Biochemist: The target is a HIRAN domain-containing protein from Flavobacteriales, possibly just one domain of it: MRKYNLYNPINQPISQPLPKLGILTHVEELTRYDLIYVAHKMQNGVELSLKRDESRSWDENALAIHYKGFKIGYVSKRTSEMVRKLLDKGKEIKATVKSLSKNKFLPTQEMDIQIYVM

The starting binder is a nanobody: QVQLVESGGGLVQAGGSLRLSCAASGSTFSIGANGWYRQAPGKERELVAAIILESGFTYYADSVKGRFTISRDNAKNTVYLQMNSLKPEDTAVYYCAAYDSARDKKYWGQGTQVTVSS

How does it sit?

Structural biologist: All the structures and binding effects here come from a prediction model, not from laboratory experiments. Numbering runs sequentially along each chain, without an antibody scheme.

The nanobody's CDR loops gather around the target's helical I36 and Y37 and strand residue F70, while CDR3 forms salt bridges with target D34, K41 and K68. The framework also takes part: binder E44 and E46 pair with target R56 and R32 respectively, binder L47 makes a backbone hydrogen bond with that R32, and the binder's own Y37 hydrogen-bonds to target D34 and Y37.

Biochemist: Each step mutates the incumbent, the best binder so far. What does F57Y do?

Structural biologist: F57, in CDR2, rests against target I36 and P107. The mutant is predicted to bind more tightly and becomes the incumbent. Tyrosine keeps both contacts and adds target L106, so its slightly longer ring system probably covers this nonpolar patch more fully. Elsewhere, binder E44 gains a hydrogen bond to target Y74 but approaches the like-charged target D53.

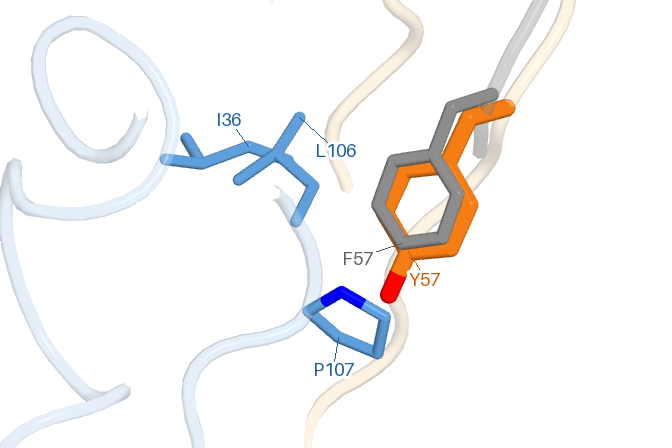
F57Y is shown beside target I36, L106 and P107, with the old side chain gray, the new one orange and target residues blue. Throughout, dashed lines are the polar contacts of just the one model drawn; the description keeps to bonds found in a majority of the models.

Biochemist: What about D104Y?

Structural biologist: D104, in CDR3, forms a salt bridge with target K41. The variant ranks lower than the incumbent. Tyrosine hydrogen-bonds to K41 and lies against it and target F70, but that apparently does not repay the lost charge pairing.

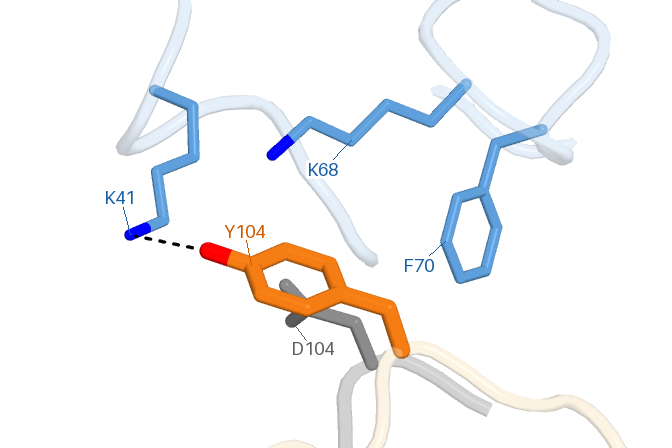
D104Y is shown with target K41, K68 and F70.

Biochemist: And A50D, I52L and Y99D together?

Structural biologist: A50 and I52, in CDR2, both contact target I36, while Y99 in CDR3 lies against target Y37 and F70. The combination is predicted to bind far more weakly. No reliable pose emerges. Placing carboxylates against nonpolar surface is a plausible cause, but the mutations cannot be judged separately.

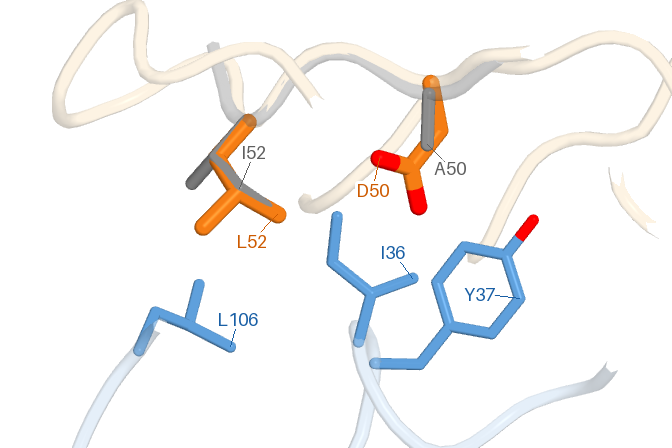
I52L and A50D are laid onto the incumbent's pose near target I36, Y37 and L106.

Biochemist: How does A33L fare?

Structural biologist: A33, in CDR1, sits against target Y37. Leucine underperforms badly in silico. The complex is too uncertain to read contacts from, though I suspect there is little room for a larger side chain beside that ring.

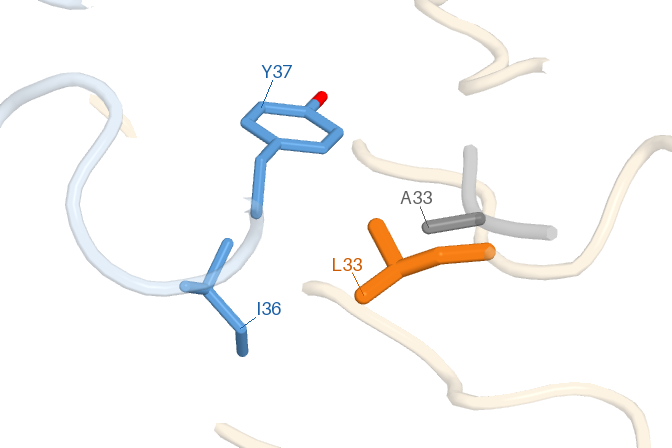
A33L appears beside target I36 and Y37.

Biochemist: What happens with D104M?

Structural biologist: This replaces the aspartate paired with target K41, and it is predicted to impair binding. The model offers no dependable placement, but methionine, like tyrosine, cannot form a salt bridge, which may explain the loss.

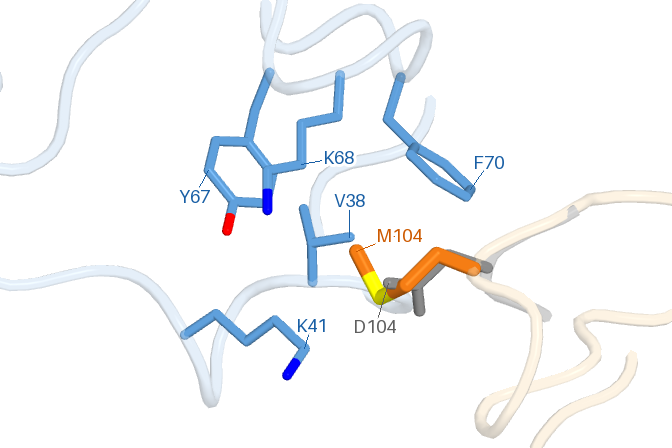
D104M is shown among target V38, K41, Y67, K68 and F70.

Biochemist: Suppose CDR3 takes A97V, Y99L and D104A.

Structural biologist: A97 only grazes target Y37, Y99 contacts target Y37 and F70, and D104 pairs with target K41. The variant is inferior by the score, and its pose is unresolved. Removing an aromatic ring or a charge could each be costly, and valine's own effect is hidden.

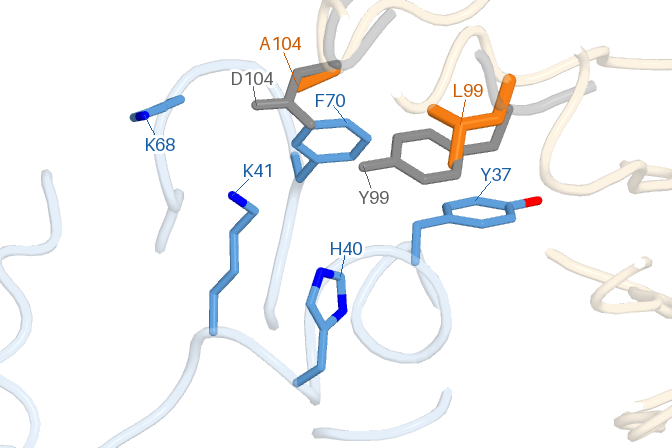
Y99L and D104A appear with target Y37, H40, K41, K68 and F70.

Biochemist: And A97L by itself?

Structural biologist: The alanine hardly reaches target Y37. Leucine outperforms it in silico and is carried forward with F57Y. It settles against that tyrosine, probably filling spare space with nonpolar surface. Meanwhile binder K106 loses its contact with the same ring and gains a hydrogen bond to the backbone of target G69.

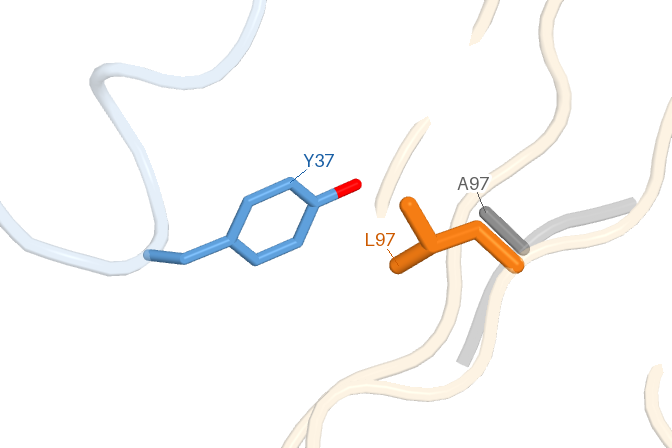
A97L is shown next to target Y37.

Biochemist: What comes of N34M, Y57F and K106A?

Structural biologist: Binder N34, in CDR1, brushes target Y37, and Y57 covers target I36, L106 and P107. Binder K106, in CDR3, forms a salt bridge with target D34, leans on F70 and bonds to G69. This step ranks far lower, with no trustworthy pose. Losing the lysine's interactions is a reasonable suspect, though the step also reverses F57Y and alters CDR1.

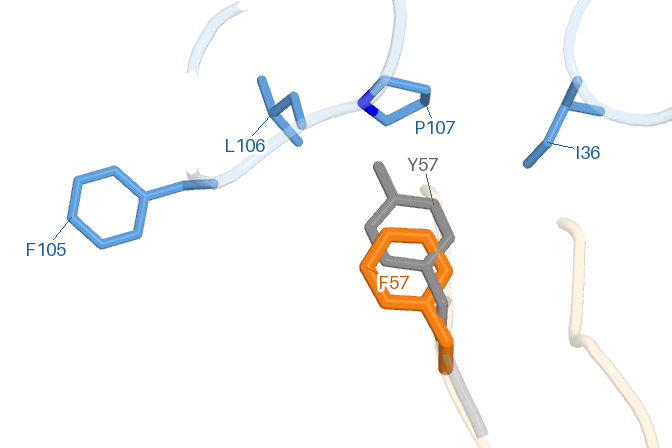
Y57F is laid onto the incumbent's pose beside target I36, F105, L106 and P107.

Biochemist: What does D104E do?

Structural biologist: In this incumbent, D104 pairs with target K41 and also touches target F70. The glutamate variant is predicted to bind more weakly. The salt bridge survives but the F70 contact goes, suggesting that side-chain length matters here as well as charge.

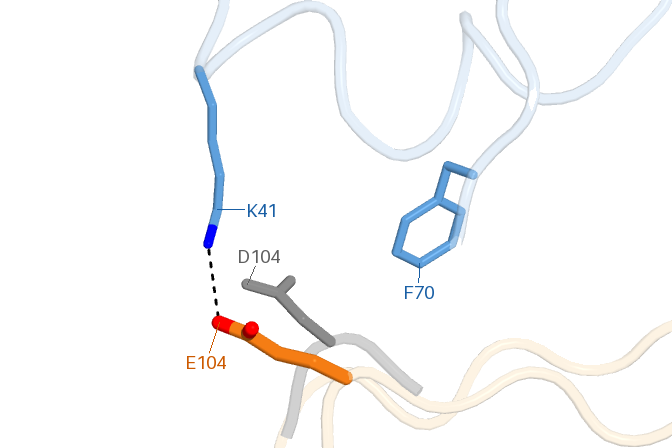
D104E is drawn with target K41 and F70.

Biochemist: How about F29S, Y99K and K106R?

Structural biologist: F29, in CDR1, has no consistent target contact. Y99 lies against target Y37 and F70, and K106 engages target D34, G69 and F70. Together the mutations are predicted to impair binding severely, and the binder cannot be placed with confidence. Trading the Y99 ring for a charge may be responsible, but the other mutations could contribute.

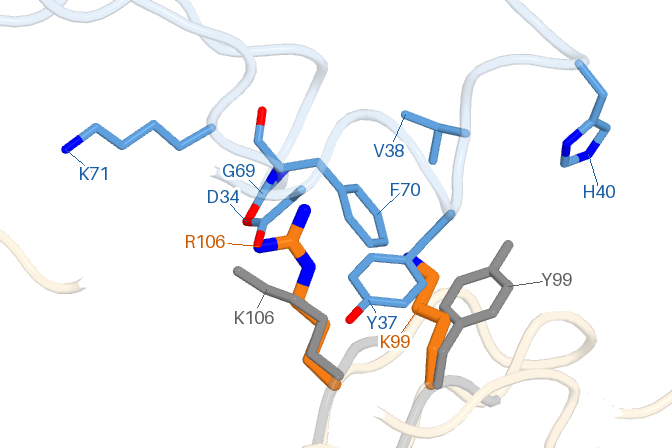
K106R and Y99K are laid onto the incumbent's pose near target residues including D34, Y37, G69 and F70.

Biochemist: And A50G?

Structural biologist: The A50 methyl group contacts target I36. Glycine is superior by the score and joins the incumbent. It makes only marginal contact with I36, while binder Y57 loses target L106 and binder Y59 loses target I36. These contacts do not explain the gain.

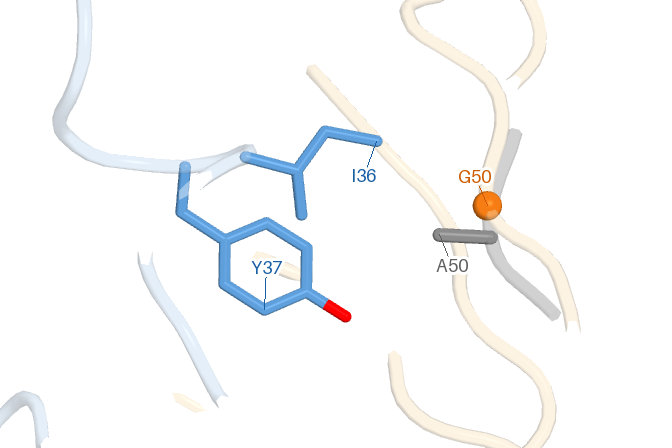
A50G appears with target I36 and Y37.

Biochemist: What about Y99R alone?

Structural biologist: Y99 sits against the rings of target Y37 and F70. With arginine, the design is predicted to bind far more weakly. There is no reliable geometry to inspect, but this step isolates the position and suggests that the aromatic patch prefers an aromatic partner. That fits the earlier losses involving aspartate, leucine and lysine there.

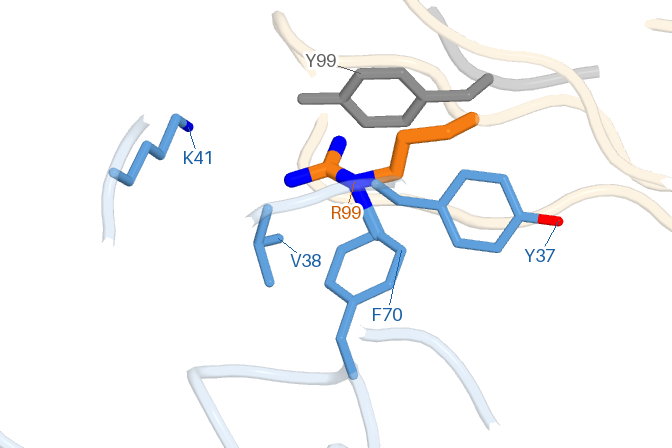
Y99R is shown with target Y37, V38, K41 and F70.

Biochemist: How does D104E behave with A50G in place?

Structural biologist: The aspartate still contacts target K41 and F70. This time the mutant ranks far lower than the incumbent. Glutamate again keeps the salt bridge without the F70 contact, and binder L47 also loses its packing against target Y33. The extra methylene may shift how the binder sits.

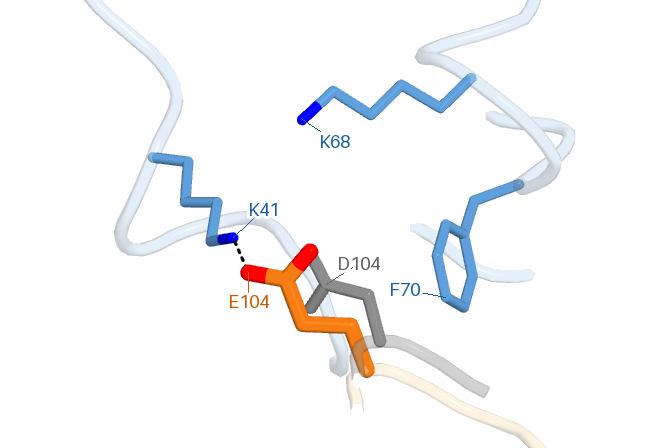
D104E appears beside target K41, K68 and F70.

Biochemist: What is the effect of N34R?

Structural biologist: Binder N34 only skims target Y37. The mutant is far inferior by the score and has no settled pose. So light a contact hardly explains that, although a long, charged side chain might disturb the nanobody's own packing.

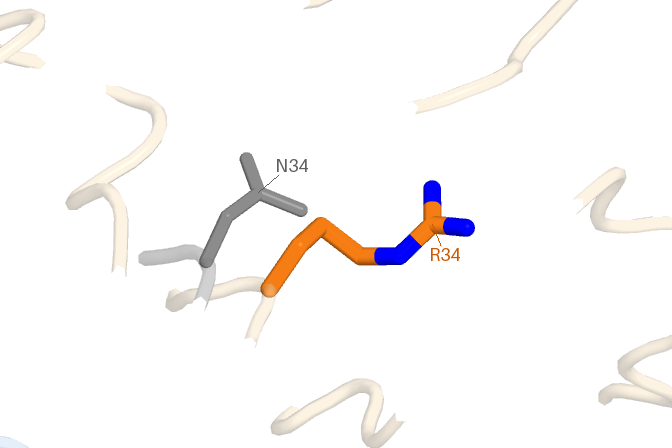
N34R is shown with no target residue close enough to draw.

Biochemist: And A33G, Y59F and K105T together?

Structural biologist: A33 contacts target Y37. Y59, in CDR2, rests on target T31 and hydrogen-bonds to its backbone, while K105 in CDR3 has no stable target partner. The combination is predicted to improve binding, and all three mutations are kept.

G33 now scarcely meets target Y37, F59 stays on T31 without the hydrogen bond, and T105 brushes target F70. Target Y37 also gains a hydrogen bond with the backbone of binder G35 and contact with binder I52. Removing the methyl at position 33 may let that ring settle closer, consistent with A33L, but no single mutation can take the credit.

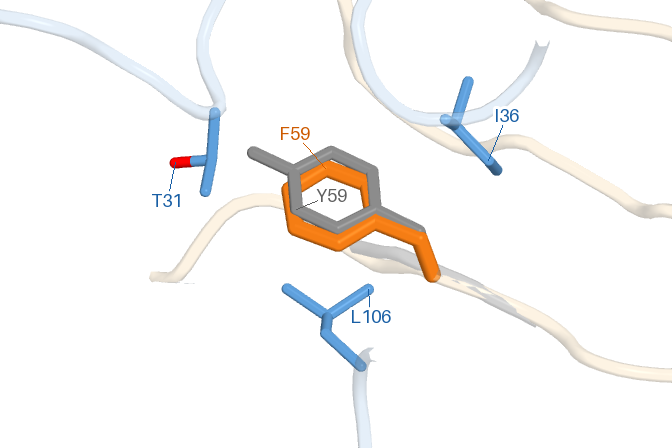
Y59F is shown with target T31, I36 and L106.

Biochemist: What happens with I52V, Y57N and D104T?

Structural biologist: I52 touches target I36 and Y37, Y57 now touches target I36 and L106, and D104 pairs with target K41. The variant underperforms heavily in silico, leaving its placement uncertain. It shrinks two packing side chains and removes a charge, any of which could matter.

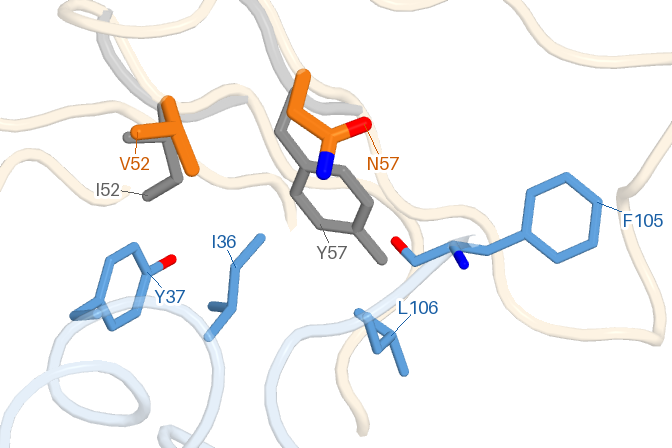
Y57N and I52V are laid onto the incumbent's pose near target I36, Y37, F105 and L106.

Biochemist: What does F59G do?

Structural biologist: F59 rests on target T31. The glycine variant ranks lower. It loses that contact and only grazes target I36, and the hydrogen bond between binder Y37 and target Y37 disappears. The ring probably provides useful packing, even though its hydroxyl appears dispensable.

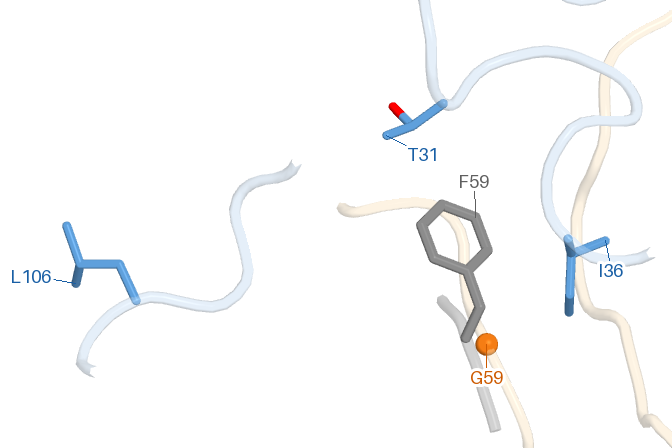
F59G appears with target T31, I36 and L106.

Biochemist: Which design is best overall?

Structural biologist: The one carrying A33G, A50G, F57Y, Y59F, A97L and K105T. It ranks far higher than the start, and its interface is predicted with confidence. Its sequence is: QVQLVESGGGLVQAGGSLRLSCAASGSTFSIGGNGWYRQAPGKERELVAGIILESGYTFYADSVKGRFTISRDNAKNTVYLQMNSLKPEDTAVYYCLAYDSARDTKYWGQGTQVTVSS

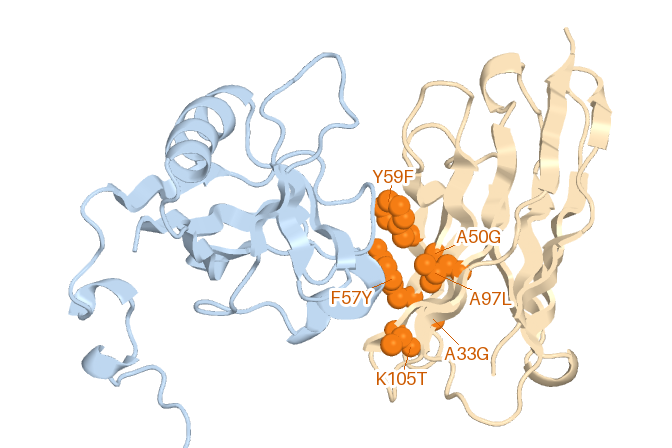
The whole final complex shows the target in pale blue and the binder in pale orange, with side chains that differ from the start as orange spheres.

Biochemist: So what does this target want from a binder?

Structural biologist: The predictions favor close nonpolar packing around target I36, Y37 and F70. On the binder, that means aliphatic side chains at 52 and 97 and tyrosines at 57 and 99, plus a ring at 59 against target T31. They also favor very small residues at binder 33 and 50, although only the glycine at 50 is assessed alone.

Around that core, the favored design pairs a short acid, binder D104, with target K41, and binder K106 with target D34. Framework residues Y37, E44, E46 and L47 supply further polar contacts, but no step tests them.

The predictions argue against bulk at binder 33, arginine at binder 34, replacing the ring at 99 with a charge, stripping the ring from 59, and lengthening or neutralizing D104.